Mutating a minibinder against a Sel1 repeat family protein

The target was a Sel1 repeat family protein with this sequence: MMLMNEPPAVVSTLPLPTAESTGDELFRMGLLYSTGQGGAPLDYVSAHMLFNLAAMRGSIEAKVYRKELSQEMASEEVAEAQRQAREWLAHG

The starting design was a 66-residue minibinder: MTEEQKEIKEELVKLVEEIKEKLSPEDKKLNEMIIFYKGNIDTSLDNLEDAKEMVEELKEIKKKVD

Predicted structure:
Amino acid sequence: MMLMNEPPAVVSTLPLPTAESTGDELFRMGLLYSTGQGGAPLDYVSAHMLFNLAAMRGSIEAKVYRKELSQEMASEEVAEAQRQAREWLAHG
Amino acid sequence: MTEEQKEIKEELVKLVEEIKEKLSPEDKKLNEMIIFYKGNIDTSLDNLEDAKEMVEELKEIKKKVD
């Protein structure tokens, strides 16, 4: 998270999840974090969080990817991803 | 499933149902939160510290709908 002023730049910013994000949009964001693509860092916790939110909004694919990703994660990492999703819902 | 897991699961289910009975259908954010909590009950039992945290969070949500 950046706390400093940044110079103006023409950069492609990652789409951030919003209250209006569809299940498909959330699923695609999760894919970026699960692979480290599209400017996203490789981050299984963020990917799992996004797949879980996508599943809540109807993404069938996200349910599958969430389960598969969980198999690569420690139970503490899955719990952290679930907690982050609850925090996002409460504040986002 | 252990007895502790059963007790925590029962409390999570009870809290979700109590909140759902008092929810306004128009509160889309809270309805989505409850859908999310309900959908994650079983996976939360793999980490009881997280499941207990969900219980406390649901209790706080219930206070808001009372």

All structures and outcomes here were computed with a structural model, so they are plausible predictions that no measurement has verified.

1. The first mutant changed the binder's E to Y at position 32 and N to H at position 47. Predicted binding was far weaker than for the starting design, which remained the current lead. E32, in the binder's second helix, had rested against target M56 and formed a salt bridge with target R57, while N47, in a loop, had touched target A79. Tyrosine could not supply that charge pairing, a possible cause, but the mutant had no reliable placement to inspect.

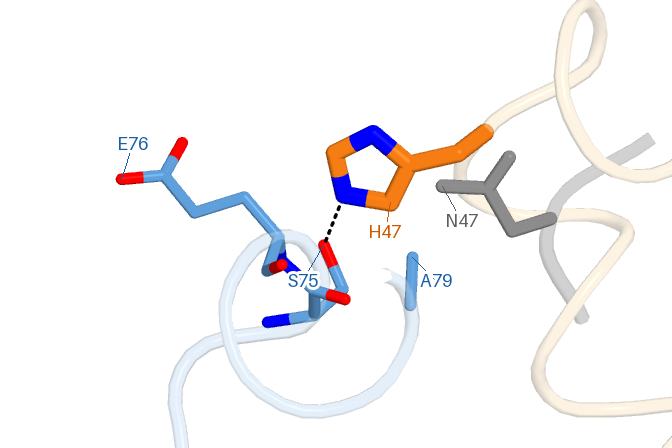
N to H at binder position 47 near target S75, E76 and A79, with the old side chain gray, the new one orange and target residues blue. Throughout, dashed lines are the polar contacts of just the one model drawn; the text counts only contacts that most of the models share.

2. Next came E to W at position 53 and M to E at position 54, in the binder's third helix. This mutant underperformed badly in silico. W53 lay against target R86, without the glutamate's salt bridge to it or contact with target R83. E54 kept methionine's contact with target R86, adding a salt bridge there and a hydrogen bond to target Q82. Those gains apparently fell short, as binder F36, T43 and D50 lost interactions with target L53, Q82 and A79, respectively.

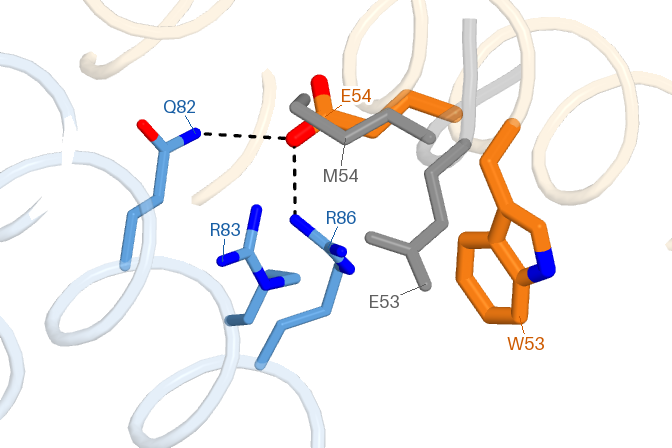
E to W at position 53 and M to E at position 54, beside target Q82, R83 and R86.

3. With K to S at position 29 and N to M at position 40, the modelled interaction got much weaker. In the current lead, K29 lay against target A90 and hydrogen-bonded to its backbone, while N40 hydrogen-bonded to target N52 and touched target Q82. Serine may have been too short, and methionine lacked the amide, but no trustworthy complex emerged to confirm either idea.

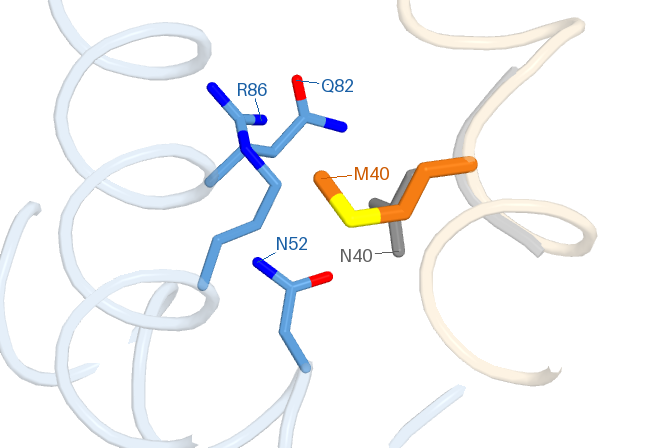
N to M at position 40, with target N52, Q82 and R86.

4. This mutant paired N to L at position 40 with T to S at position 43, both in the second helix. Its predicted affinity was lower. Leucine leaned on target Q82 and R86 but could not hydrogen-bond to target N52, and serine did not keep threonine's hydrogen bond to target Q82. Binder D50 lost its own bond to that glutamine, suggesting that nonpolar contact was a poor substitute for this polar network.

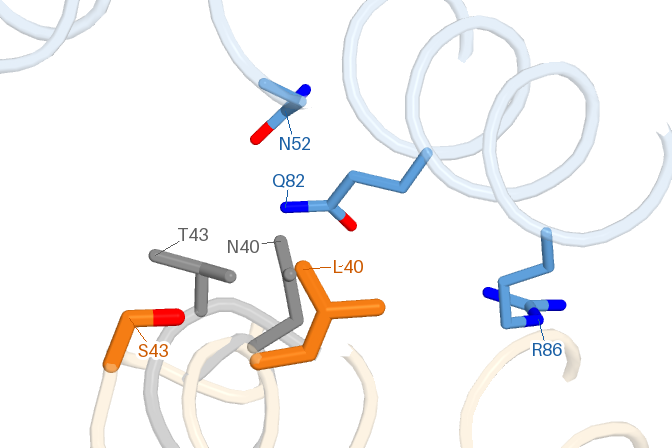
N to L at position 40 and T to S at position 43, near target N52, Q82 and R86.

5. The mutations E to Q at position 32 and N to I at position 47 gave far weaker predicted binding, with no dependable docking arrangement. Glutamine preserved glutamate's shape but removed the charge facing target R57. Isoleucine put a branched, nonpolar group in the loop by target A79. Either change could have been responsible.

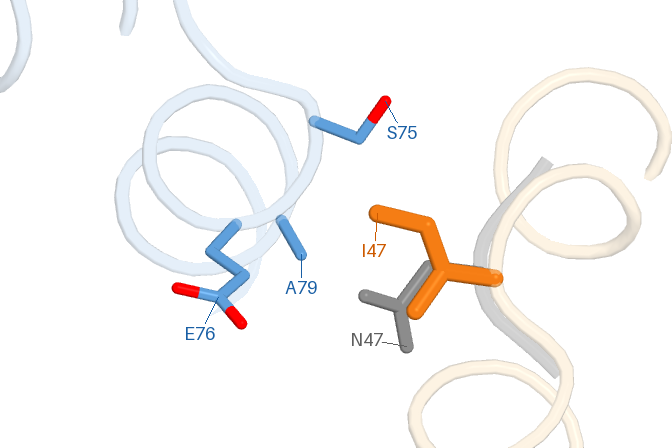
N to I at position 47, beside target S75, E76 and A79.

6. Changing S to D at position 24 and S to A at position 44 left predicted affinity about the same, and neither mutation was kept. Loop position 24 had no lasting target contact with either side chain, and position 44 only grazed target Q82. Binder T43 and D50 lost their hydrogen bonds to that glutamine, although T43 still lay against it, so those bonds appeared dispensable here.

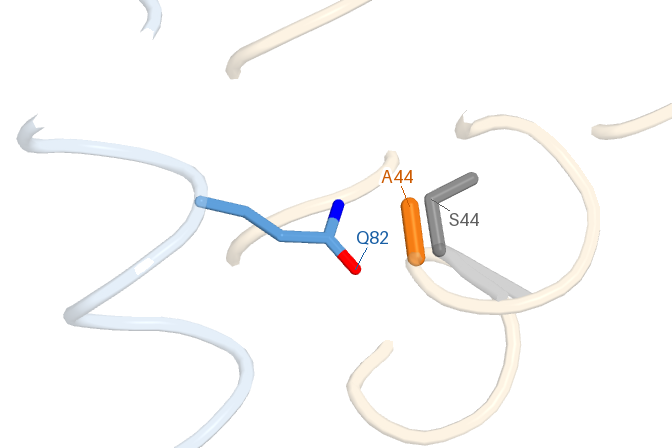
S to A at position 44, next to target Q82.

7. A mutant carrying K to N at position 29 and S to D at position 44 was predicted to bind much more weakly. Its position on the target was uncertain. Asparagine may have lacked lysine's reach to the backbone of target A90, while aspartate introduced a charge at the edge of the contacts around target Q82.

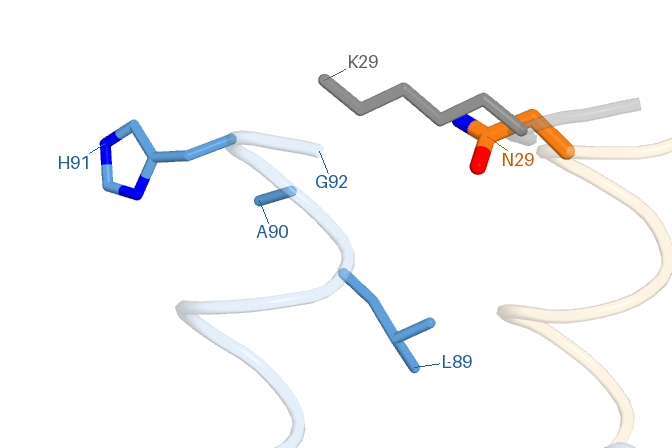
K to N at position 29, with target L89, A90, H91 and G92.

8. Then came E to T at position 32 and N to F at position 40. The pair underperformed severely in silico and yielded no credible complex. Short, neutral threonine could not replace the salt bridge to target R57, and phenylalanine put a bulky ring where an amide had bonded to target N52. The cost of each could not be separated.

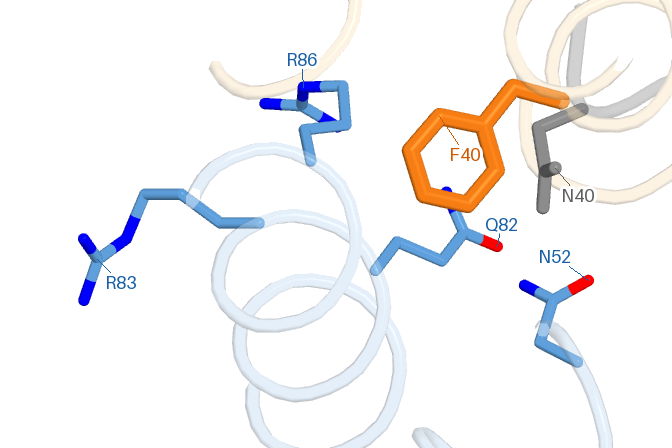
N to F at position 40, laid onto the earlier design's pose, with target N52, Q82, R83 and R86.

9. For F to Q at position 36 with D to Q at position 50, predicted affinity was far lower, and the binding geometry was unresolved. The binder's F36 had nestled among target N52, L53, M56, A85, R86 and L89, a largely nonpolar surface that glutamine probably covered poorly. In the third helix, D50 had touched target A79, hydrogen-bonded to target Q82 and paired with target R86; a longer side chain may have fitted there less well.

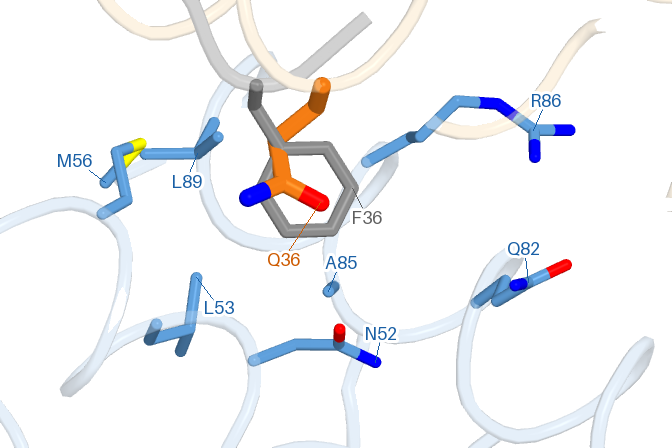
F to Q at position 36, among target N52, L53, M56, Q82, A85, R86 and L89.

10. The next mutant combined E to K at position 32 with D to T at position 50. The modelled interaction got far weaker, and the binder could not be placed reliably. Lysine would have faced the like charge of target R57, making repulsion a reasonable suspect. Threonine, branched near the backbone, may also have missed aspartate's bonds to target Q82 and R86.

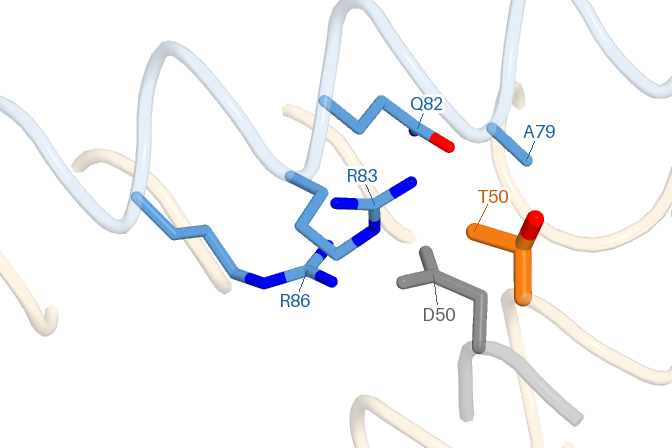
D to T at position 50, with target A79, Q82, R83 and R86.

11. Another mutant combined M to Q at position 33 with D to E at position 66. It outperformed the starting design in silico and became the current lead, carrying both mutations forward. In the second helix, M33 had touched target L89 and A90, whereas Q33 kept only the leucine contact. The binder's terminal position 66 made no persistent contact before or after. Binder E53 gained a salt bridge with target R83, which may have helped, but contacts at the mutated sites did not explain the gain.

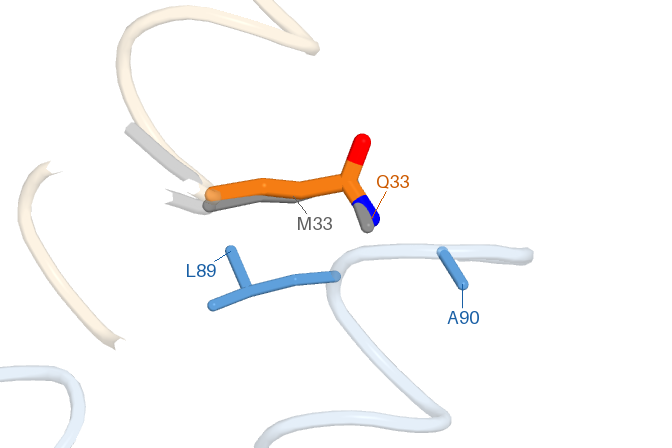
M to Q at position 33, beside target L89 and A90.

12. With Y to I at position 37 and N to H at position 47, predicted binding was weaker than for the current lead. Tyrosine had lain against target R86, which the smaller isoleucine scarcely reached. Histidine, like the asparagine in this lead, hydrogen-bonded to target S75 and touched target A79, and it added contact with target E76. That apparently did not offset the losses, which included binder N40's hydrogen bond to target N52 and binder F36's contact with target L53.

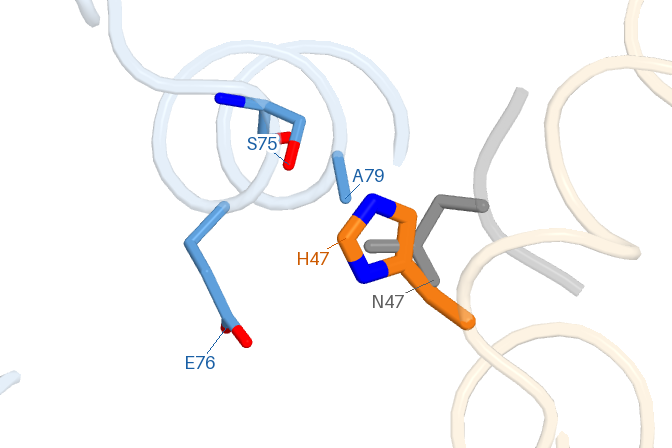
N to H at position 47, with target S75, E76 and A79.

13. The mutations F to L at position 36 and N to R at position 40 made predicted affinity much lower, leaving no convincing bound structure. Leucine was still hydrophobic but perhaps too small to cover the ring's footprint, which included target L53, M56 and L89. Arginine replaced the compact partner of target N52 with a long, positive side chain near target R86, another possible liability.

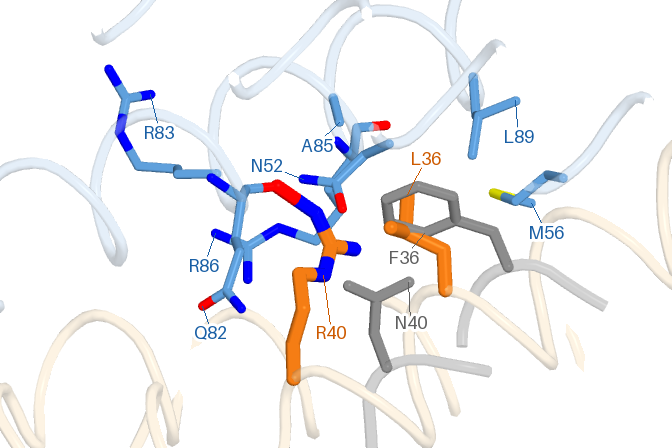
F to L at position 36 and N to R at position 40, among target N52, M56, Q82, R83, A85, R86 and L89.

14. Next were K to M at position 29 and S to Y at position 44. This mutant was predicted to bind far more weakly, and its orientation remained in doubt. Methionine offered much of lysine's length but could not donate a hydrogen bond to the backbone of target A90. Tyrosine may have crowded the space near target Q82.

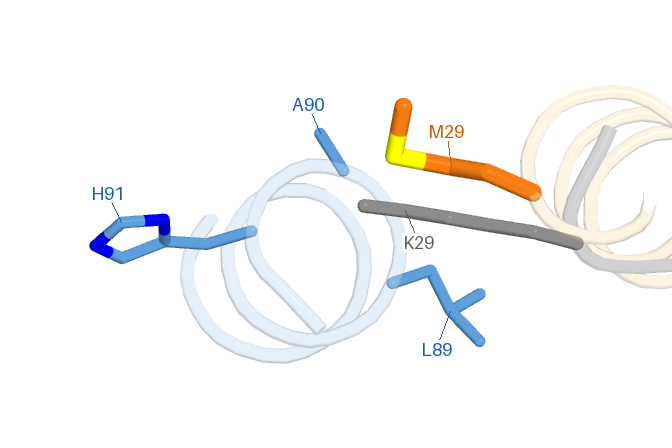
K to M at position 29, near target L89, A90 and H91.

15. With D to P at position 42 and D to N at position 50, the modelled interaction got stronger, and this mutant became the current lead. Position 42, in the second helix, had no stable target contact either way. N50 preserved the contact with target A79 and the hydrogen bond to target Q82, and exchanged the salt bridge to target R86 for a hydrogen bond. Binder N40 also gained a hydrogen bond to target Q82. A neutral amide may have eased repulsion with binder E53 nearby, but neither mutation could be credited alone.

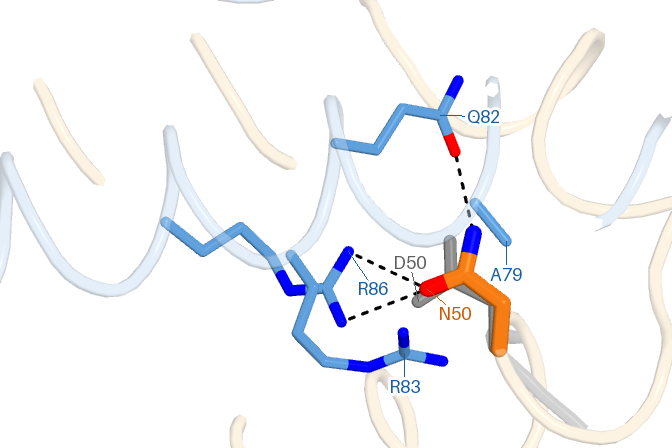
D to N at position 50, beside target A79, Q82, R83 and R86.

16. A mutant with S to Q at position 44 and E to W at position 57 greatly underperformed the current lead in silico. No clear binding mode emerged. E57, in the third helix, had formed a salt bridge with target R86 that tryptophan could not make, while glutamine added bulk where serine had only brushed target Q82. Both were plausible causes.

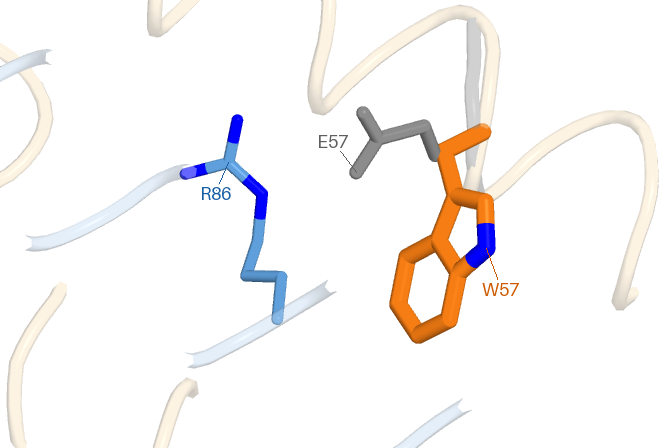
E to W at position 57, laid onto the earlier design's pose, beside target R86.

17. Changing N to F at position 50 and E to A at position 57 made predicted binding much weaker. Phenylalanine rested on target A79, Q82 and R83 but gave up asparagine's hydrogen bonds, and alanine made no lasting contact. Target R86 thus lost polar partners at both positions, a likely cost. Farther away, binder F36 gained contact with target Q82 but left target L53 and M56, and binder Q33 left target L89.

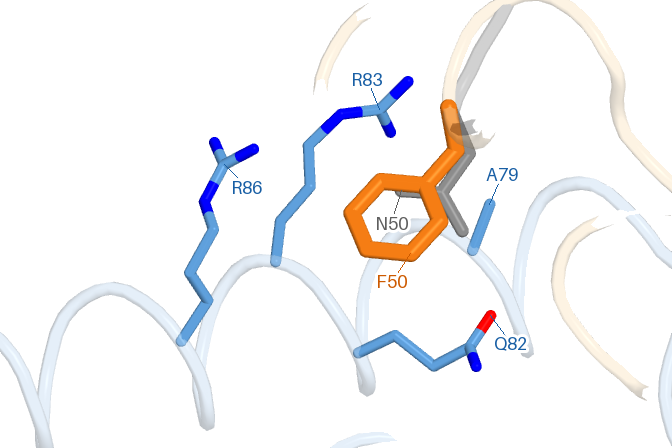
N to F at position 50, with target A79, Q82, R83 and R86.

The best design overall was mutant 15, which far outperformed the start in silico and had a confidently predicted interface. It carried M to Q at position 33, D to P at position 42, D to N at position 50 and D to E at position 66.

Its sequence was: MTEEQKEIKEELVKLVEEIKEKLSPEDKKLNEQIIFYKGNIPTSLDNLENAKEMVEELKEIKKKVE

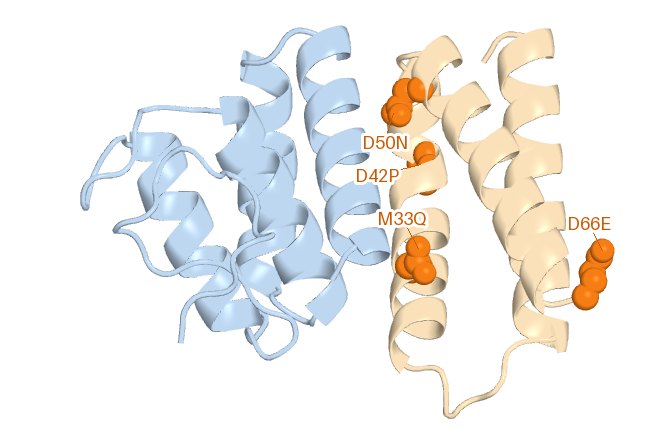
The whole final complex, with the target pale blue, the binder pale orange and side chains that differ from the start as orange spheres.

Because mutations came in pairs, the preferences at single positions remained inferences. On the binder's second helix, the predictions favored an aromatic F36 against the patch around target L53, M56, A85 and L89, with Y37 lying on target R86. Around that center they favored a long hydrogen-bond donor at position 29 for the backbone of target A90, an acid at 32 for target R57, and a compact amide at 40 for target N52 and Q82. Glutamine served at position 33 beside target L89.

On the third helix, the predictions favored a short polar side chain at position 50, where a charge was unnecessary, along with glutamate at 53 for target R83 and R86, and methionine at 54 and glutamate at 57 for target R86. They argued against removing the charge at binder positions 32, 53 or 57, giving up the rings at 36 or 37, and adding bulk at 40, 44 or 50. Above all, they favored keeping the polar partners around the aromatic center over exchanging them for hydrophobic side chains.